# Design review: a minibinder against a von Hippel-Lindau beta domain protein

The target is the von Hippel-Lindau disease tumour suppressor beta domain-containing protein from Culicoidea, or possibly one domain of it.

Target sequence: MEGDPNLKSEHAEIRSFVLFKNHTERTVDIYWVNYSSKFIHYSALAPAAQVPVNTYVTHPWVFIDKMTGERMLVSGKPVYYPEPWYTNIDSNGKLNRIEVRIHYPLRSLKDICTWKVFSSLQQKHNFLELEIPRTLVVDLRSCYNLYLMSNKLAK

Starting binder sequence: MIKFKFKFTKEQEELVEKAYQYLEETNEDEEFIEEILEDMTDDMNKEEFINQIIDFLKYVGLIQ

Predicted structure:
């Protein structure tokens, strides 16, 4: 979660050479989380695109849907901590970049519907004007906060 | 041929040479191997570099 003071890069002792692969149908922004827990934009990946990155085991990365602000997942987790560079050696002893596949989160039907409602709003702050149960307003506020975050990071 | 900025002890030099030989023999892409090793030596001190070489050698079974 952004603003977590424990989510940050630490002094680097082990390199990691990764290949980020966007396995979603969305444009995904890739962020390096710096030593002050701030998300630093590195690249945007179109659907099916990939980018090689030279990084460190102690440097976390996060992945955000460019349009909605939703957090994408790697191996089911919203934060990727790189693995040591030497851990991806194939059966022939050949060293390869560590493949890091970015996926959409698995969602309940409620979550899918919540995002569809939010996405259909012509002005995103209008979720407050909907005549719906309080628990659904809370869910839409979460979508709105992610949307605001995405716009701020894109700037 | 990779030129290291560090002055290694004899033991350290043997470790680095063993790792380099393994990588060269198992990877036909010499440019990738050079990129990896140069990147490591540019951003880290000698002790950190040697520790990674040791970790690598243990991982592939070339040392205990």
């Amino acid at each position: 979660m952004e603003g977590d003071p424990n989510l940050k890069s630490e002094h680097a002792e082990i390199r990691s050479f990764v290949l980020f692969k966007n396995h979603t149908e969305r444009t995904v922004d890739i962020y390096w989380v710096n030593y002050s827990s701030k998300f630093i934009h590195y690249s945007a990946l179109a659907p099916a695109a990939q980018v090689p990155v030279n990084t460190y085991v102690t440097h976390p990365w996060v992945f955000i849907d460019k349009m909605t602000g939703e957090r994408m997942l790697v191996s089911g987790k919203p934060v990727y901590y790189p693995e040591p560079w030497y851990t991806n050696i194939d059966s022939n002893g050949k060293l390869n970049r560590i493949e890091v596949r970015i996926h959409y989160p698995l969602r309940s039907l409620k979550d899918i519907c919540t995002w569809k409602v939010f996405s259909s709003l012509q002005q995103k702050h209008n979720f407050l004007e909907l005549e719906i149960p309080r628990t659904l307003v809370v869910d839409l506020r979460s979508c709105y906060n992610l949307y605001l975050m995405s716009n701020k990071l894109a700037k | 041929m990779i030129k290291f900025k560090f002055k290694f002890t004899k033991e350290q030099e043997e470790l680095v040479e063993k790792a380099y030989q393994y990588l060269e023999e198992t990877n036909e892409d010499e440019e990738f191997i050079e990129e990896i090793l140069e990147d490591m030596t540019d951003d880290m001190n000698k002790e950190e570099f040697i520790n990674q070489i040791i970790d690598f050698l243990k991982y592939v079974g070339l040392i205990q």

All structures and binding changes described here are computed predictions, not experimental observations.

Step 1. The starting design is the first template, the design on which replacements are made. The replacement is glutamate 38 to serine, at a position in the binder's second helix with no lasting target contact. The result is a predicted gain in binding, and this variant becomes the template. Ser38 does not engage the target either, so the contacts leave the gain unexplained.

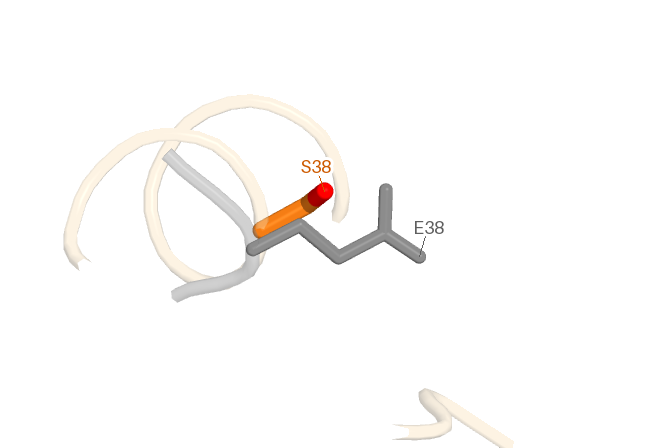
Binder glutamate 38 to serine, with the old side chain gray and the new one orange; target residues, blue in close-ups, are too distant to appear. Dashes in these pictures mark polar contacts in a single prediction; the text follows the consensus of the predictions, so the two can differ.

Step 2. The second helix takes phenylalanine 32 to isoleucine, methionine 40 to glutamine and aspartate 42 to phenylalanine. In the template, Phe32 rests on target Asn96 and Arg97, Met40 lies against target Arg15 and Trp85, and the backbone of Asp42 hydrogen-bonds to target Tyr56. By the model, the variant is far less likely to bind. It cannot be placed reliably on the target. Lost nonpolar packing is a plausible cause, but no single replacement can be blamed.

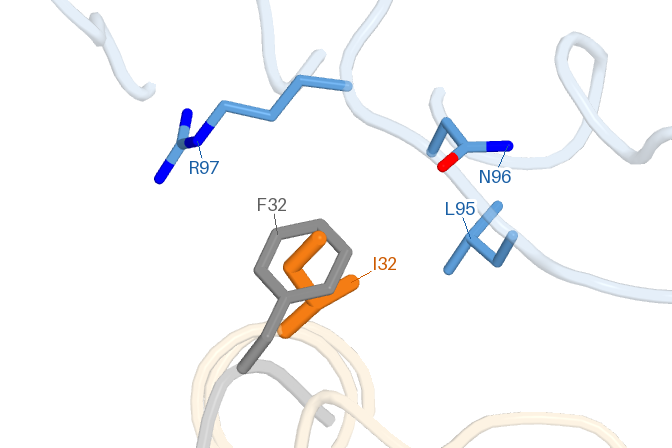
Binder phenylalanine 32 to isoleucine, overlaid on the template's pose, with target Leu95, Asn96 and Arg97.

Step 3. The replacements are tyrosine 22 to isoleucine, glutamate 35 to histidine and aspartate 42 to glutamate. Tyr22, in the first helix, grazes target Ile89 and Gly93; in the second, Glu35 just reaches target Arg97 and Asp42 has its backbone bond to target Tyr56. A large predicted loss follows, with no well-defined complex. Such light side-chain contacts do not account for it.

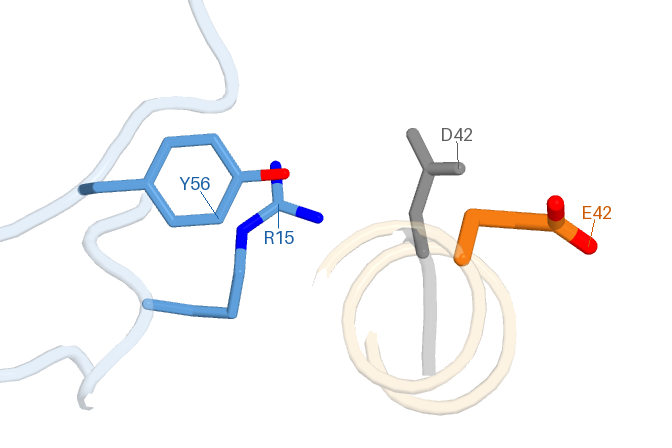
Binder aspartate 42 to glutamate, overlaid on the template's pose, with target Arg15 and Tyr56.

Step 4. This step combines glutamate 35 to tyrosine, isoleucine 36 to methionine and aspartate 39 to leucine in the second helix. Glu35 brushes target Arg97, and Ile36 sits on target Phe17. Asp39 forms a salt bridge with target Arg15, hydrogen-bonds to target Asn54 and also touches Phe17. The predicted loss is large, and the binder's position becomes uncertain. Leucine cannot supply the polar interactions of Asp39, which may contribute, though that replacement is not tested alone.

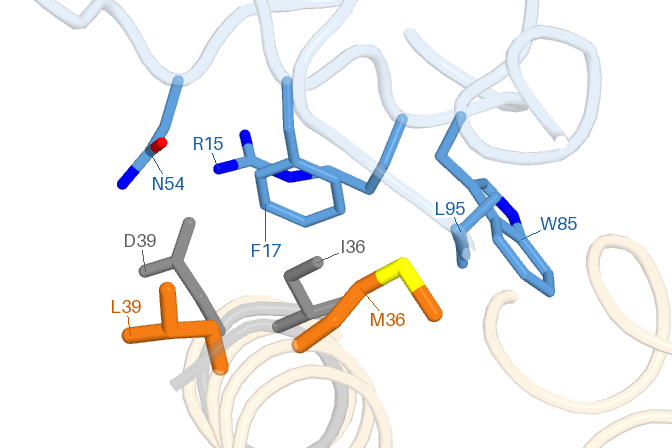
Binder aspartate 39 to leucine and isoleucine 36 to methionine, with target Arg15, Phe17, Asn54, Trp85 and Leu95.

Step 5. Each helix takes a replacement: tyrosine 22 to serine, isoleucine 33 to methionine and tyrosine 59 to alanine. Tyr22 lightly touches target Ile89 and Gly93, Ile33 skims target Leu95, and Tyr59 lies across target loop residues Tyr86, Thr87 and Ile89. The model finds binding much less likely and settles on no clear arrangement. Removing the ring at 59 could leave that loop uncovered, although the other replacements may matter too.

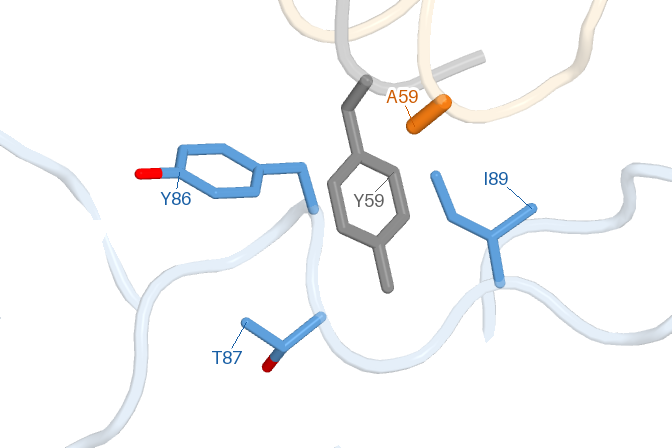
Binder tyrosine 59 to alanine, with target Tyr86, Thr87 and Ile89.

Step 6. Phenylalanine 32 to methionine comes with glutamate 35 to aspartate and tyrosine 59 to glutamine. Phe32 contacts target Asn96 and Arg97, Glu35 grazes that arginine, and Tyr59 covers target Tyr86, Thr87 and Ile89. Together they bring a large predicted loss, with no dependable structure to inspect. The removal of both aromatic rings is a reasonable suspect, but the effects cannot be separated.

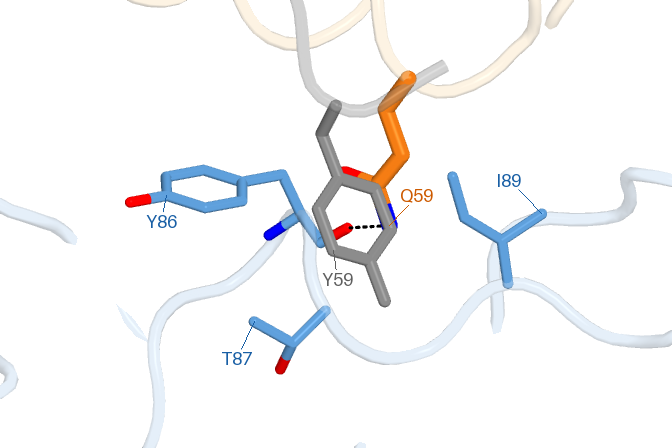
Binder tyrosine 59 to glutamine, with target Tyr86, Thr87 and Ile89.

Step 7. The only replacement is phenylalanine 32 to valine, where the ring meets target Asn96 and Arg97. This variant is far less likely to bind, by the model, and has no reliable placement. Here position 32 alone is responsible. A short, branched side chain probably cannot span the surface that the flat ring covers, and valine also suits a helix less well.

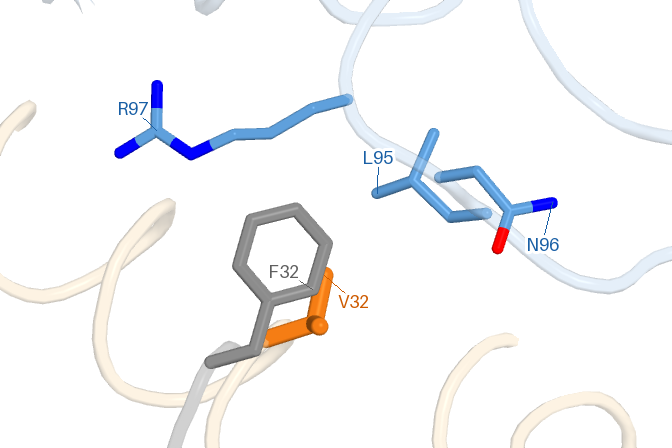
Binder phenylalanine 32 to valine, with target Leu95, Asn96 and Arg97.

Step 8. In the third helix, the replacement is phenylalanine 56 to histidine. Phe56 nestles against target Trp85, Tyr86 and Ile89. The outcome is a large predicted loss, and the new contacts cannot be read with confidence. Histidine keeps a ring but is smaller and more polar, which suggests that this patch prefers a nonpolar partner.

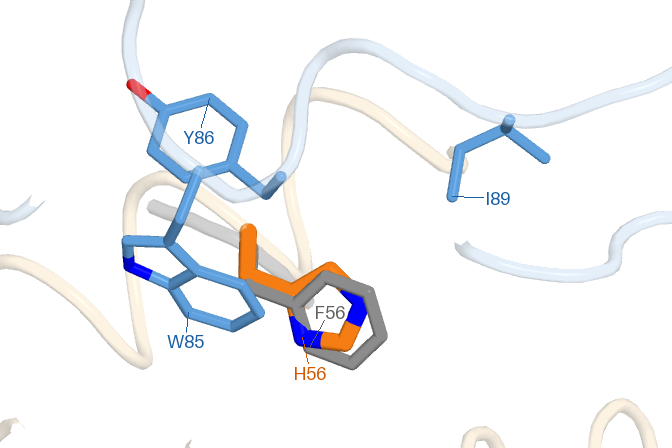
Binder phenylalanine 56 to histidine, with target Trp85, Tyr86 and Ile89.

Step 9. Asparagine 27 to leucine alters the loop after the binder's first helix. Asn27 leans on target Lys94 and Leu95 and hydrogen-bonds to the Leu95 backbone. Binding becomes much less likely in the model, which finds no convincing complex. Leucine is similar in size, so the polar amide may be what matters, either for meeting the target or for shaping the binder's loop.

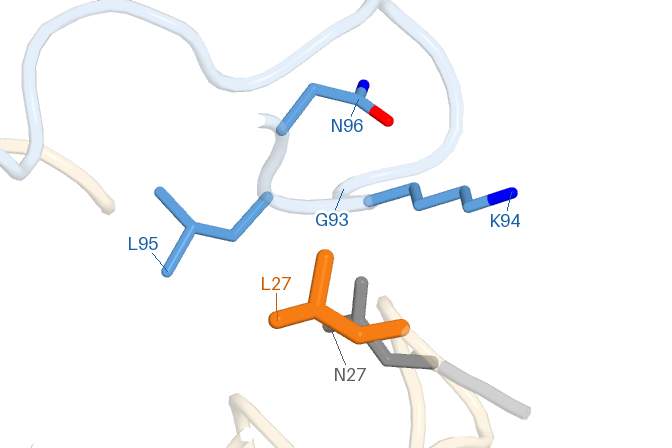
Binder asparagine 27 to leucine, overlaid on the template's pose, with target Gly93, Lys94, Leu95 and Asn96.

Step 10. The replacement is phenylalanine 56 to alanine, again facing target Trp85, Tyr86 and Ile89. A large predicted loss leaves the template from step 1 in place. The variant has no trustworthy docked position. Alanine is nonpolar but tiny; taken with histidine, it suggests that this site needs bulk as well as hydrophobicity.

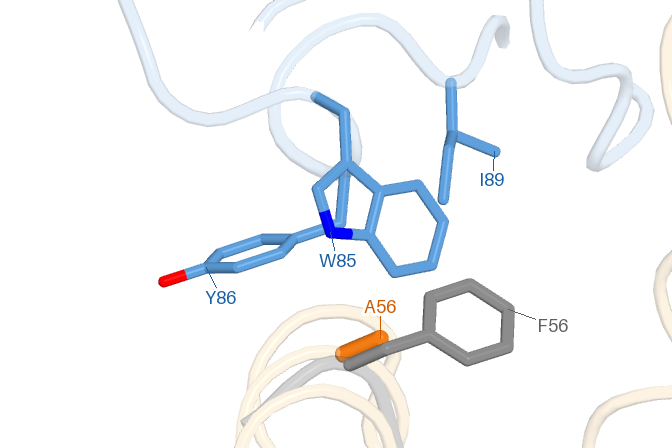
Binder phenylalanine 56 to alanine, with target Trp85, Tyr86 and Ile89.

Step 11. Tyrosine 59 to histidine changes the third-helix residue lying on target Tyr86, Thr87 and Ile89. By the model the variant is more likely to bind, and it becomes the template. His59 keeps Tyr86 and Thr87 but lets go of Ile89. Elsewhere, binder Tyr22 gains a hydrogen bond to the target Gly93 backbone, Ile36 reaches target Trp85, and Asp43 hydrogen-bonds to target Tyr56, while Glu48 loses its bond to target His11. The smaller ring may let the binder settle more favorably.

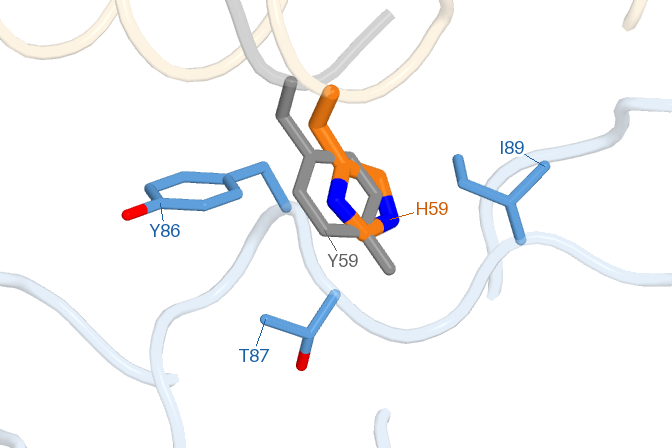
Binder tyrosine 59 to histidine, with target Tyr86, Thr87 and Ile89.

Step 12. The replacement is methionine 44 to leucine, in the loop before the third helix, where Met44 only brushes target Glu13 and Arg15. It gives a predicted gain and is carried forward. Leu44 sits more firmly against both residues. Its compact, less flexible side chain probably fits better along the nonpolar stems of their charged side chains.

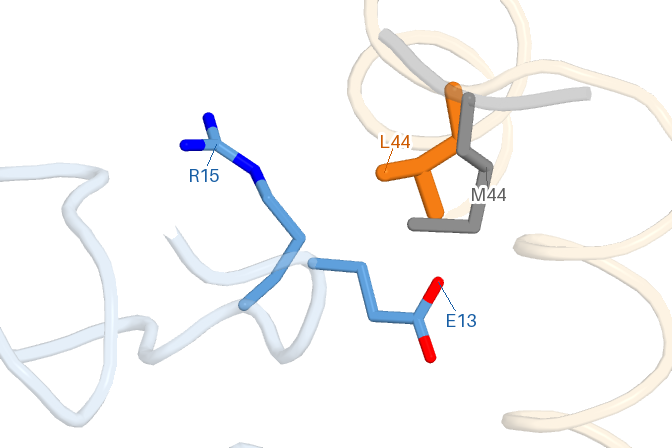
Binder methionine 44 to leucine, with target Glu13 and Arg15.

Step 13. This step joins isoleucine 36 to tryptophan, aspartate 55 to glutamate and phenylalanine 56 to leucine. Ile36 touches target Phe17 and Trp85, Asp55 touches target Tyr86, and Phe56 touches both Trp85 and Tyr86. The predicted loss is large. The new residues keep those partners, and Trp36 extends to target Asn96 and Arg97, but binder Phe32 loses both and binder Asp43 stops resting on target Arg15. Tryptophan may crowd out Phe32, though the replacements at 55 and 56 could also contribute.

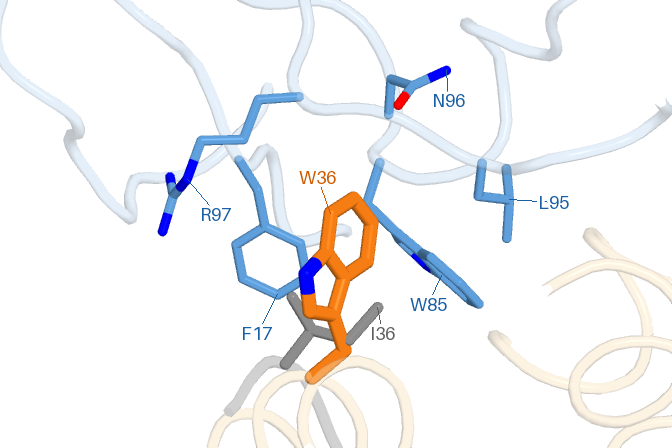
Binder isoleucine 36 to tryptophan, with target Phe17, Trp85, Leu95, Asn96 and Arg97.

Step 14. Aspartate 55 to leucine is made alone, where the third helix meets target Tyr86. Predicted binding is essentially unchanged, so the template keeps Asp55. Leu55 touches the same tyrosine, and binder Gln52 adds packing against target Trp85. The contact at 55 does not appear to depend on charge.

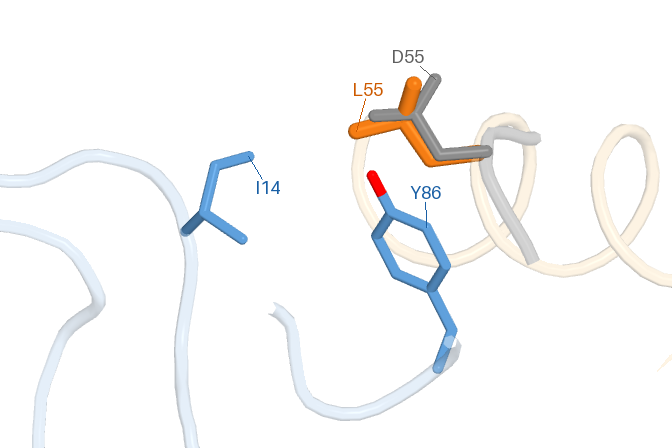
Binder aspartate 55 to leucine, with target Ile14 and Tyr86.

Step 15. The replacement is asparagine 27 to glycine; in the current template, this loop residue rests only on target Lys94. The model rates the variant far less likely to bind. Gly27 hardly reaches Lys94, and binder Val60 loses contact with target Ile89. Since leucine also fares badly, asparagine may hold a loop shape that neither a nonpolar side chain nor flexible glycine maintains.

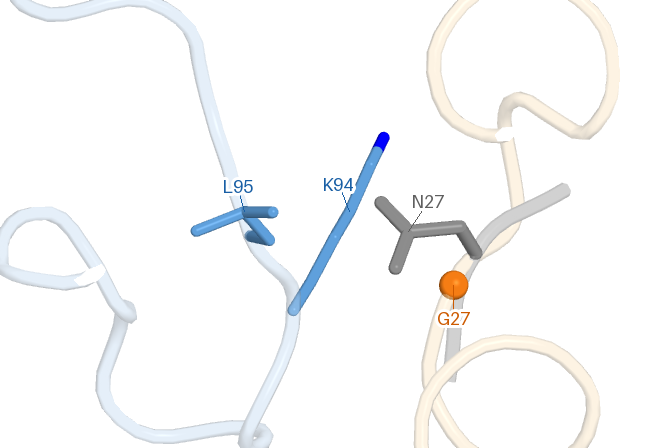
Binder asparagine 27 to glycine, with target Lys94 and Leu95.

Step 16. The replacements are glutamate 28 to threonine, aspartate 43 to methionine and phenylalanine 56 to methionine. Loop residue Glu28 has no persistent target contact. Asp43, ending the second helix, makes a salt bridge with target Arg15 and a hydrogen bond with target Tyr56, while binder Phe56 lies on target Trp85 and Tyr86. A predicted gain makes this the new template. Thr28 touches target Leu95 and hydrogen-bonds to its backbone, Met43 lies along Arg15, and Met56 keeps both aromatic partners. Binder Phe32 also reaches target Phe17, while Asn27 leaves target Lys94 and Asp39 leaves target Asn54. The new loop anchor may help, but the gain belongs to the combination.

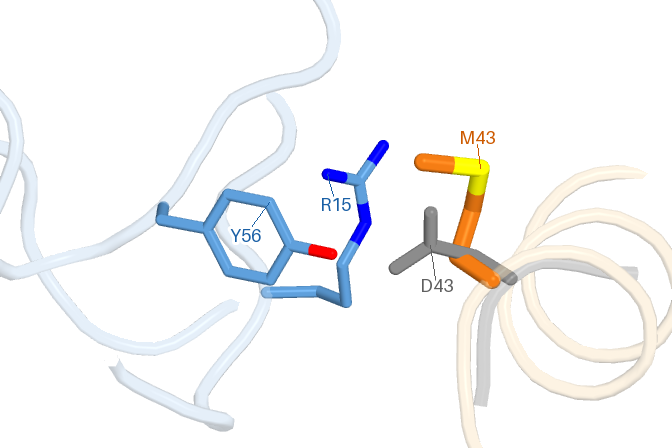
Binder aspartate 43 to methionine, with target Arg15 and Tyr56.

Step 17. Threonine 28 to asparagine changes the loop residue that touches and hydrogen-bonds to target Leu95. The result is a predicted loss, so Thr28 stays. Asn28 merely grazes target Lys94. The hydrogen bonds from binder Tyr22 to target Gly93 and from Glu35 to target Asn54 disappear, as does the contact of Phe32 with target Phe17, although Ile36 gains target Leu95 and Asp39 regains Asn54. This supports the idea that threonine fastens the binder's loop to the target's.

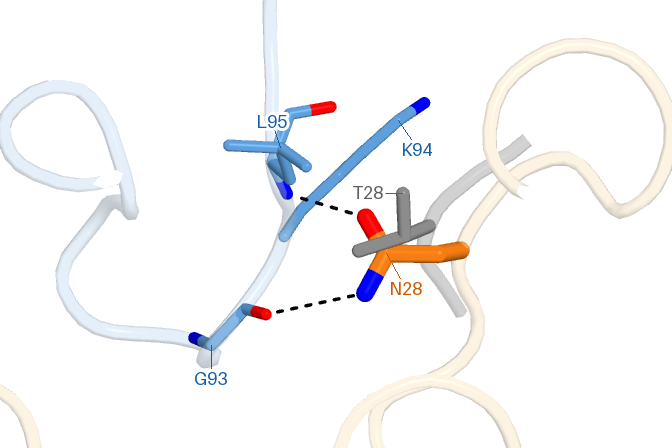
Binder threonine 28 to asparagine, with target Gly93, Lys94 and Leu95.

Step 18. Aspartate 55 to leucine is tried on the newer template, where Asp55 still lies against target Tyr86. By the model, binding is about as likely as before, and the replacement is not kept. Leu55 touches target Ile14 as well as Tyr86. Binder Gln52 gains packing with target Trp85 but loses its hydrogen bond to the target Arg15 backbone, so the changes may offset each other.

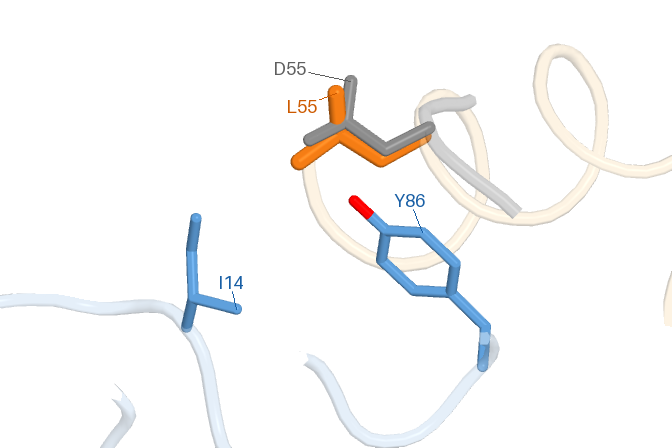
Binder aspartate 55 to leucine, with target Ile14 and Tyr86.

Step 19. The replacement is glutamate 48 to leucine in the third helix, where Glu48 touches target Glu13, another negative residue. The prediction stays about level, and the template stands. Leu48 keeps the contact without the like charge, and binder Asp39 recovers its hydrogen bond to target Asn54. The repulsion presumably costs little, perhaps because water screens it.

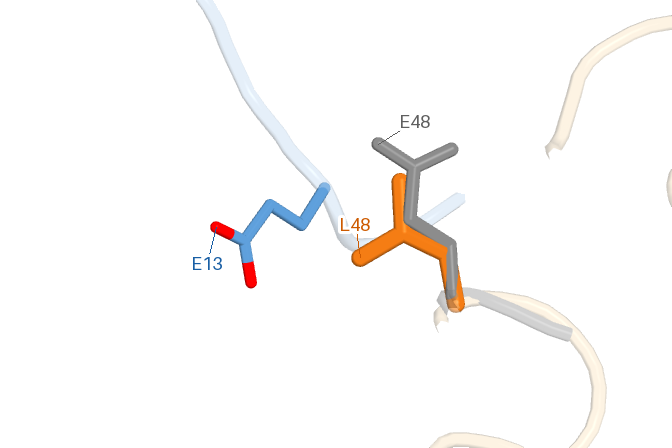
Binder glutamate 48 to leucine, with target Glu13.

The best design overall is the template from step 16, which by the model is far more likely to bind than the start and has a confidently predicted interface. It carries Thr28, Ser38, Met43, Leu44, Met56 and His59.

Final binder sequence: MIKFKFKFTKEQEELVEKAYQYLEETNTDEEFIEEILSDMTDMLNKEEFINQIIDMLKHVGLIQ

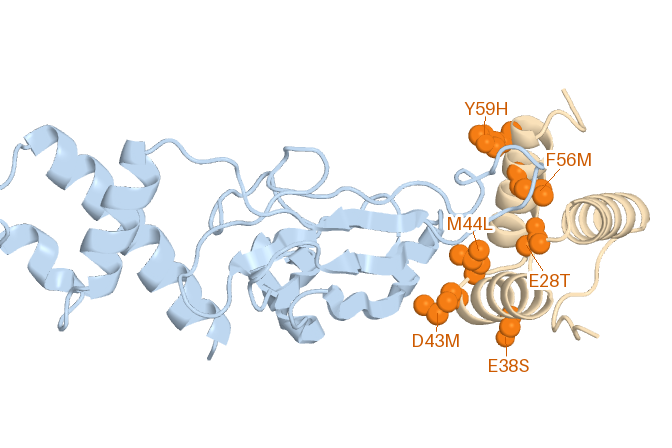
The whole final complex, with the target pale blue, the binder pale orange and the side chains that differ from the start as orange spheres.

The predictions favor a nonpolar center laid over target Phe17, Trp85 and Tyr86, supplied by binder Phe32, Ile36, Met40 and Met56. Position 32 does best with phenylalanine, which also covers target Leu95, Asn96 and Arg97. Position 56 appears to need a sizeable nonpolar side chain, though not necessarily a ring. At 59, against target Tyr86 and Thr87, histidine is preferred to tyrosine.

Around that center, the favored binder hydrogen-bonds to the target's backbone: Tyr22 and Thr26 to target Gly93, Thr28 to target Leu95, and Gln52 to target Glu13 and Arg15, although Thr26 and Gln52 are never varied. It keeps Asn27 in its loop, pairs Glu35 and Asp39 with target Arg97 and Arg15 respectively, and sets nonpolar Met43 and Leu44 along Arg15. Positions 48 and 55 accept leucine without predicted benefit. The predictions argue against valine at 32, histidine or alanine at 56, leucine or glycine at 27 and asparagine at 28, and, less certainly, against a side chain as large as tryptophan at 36.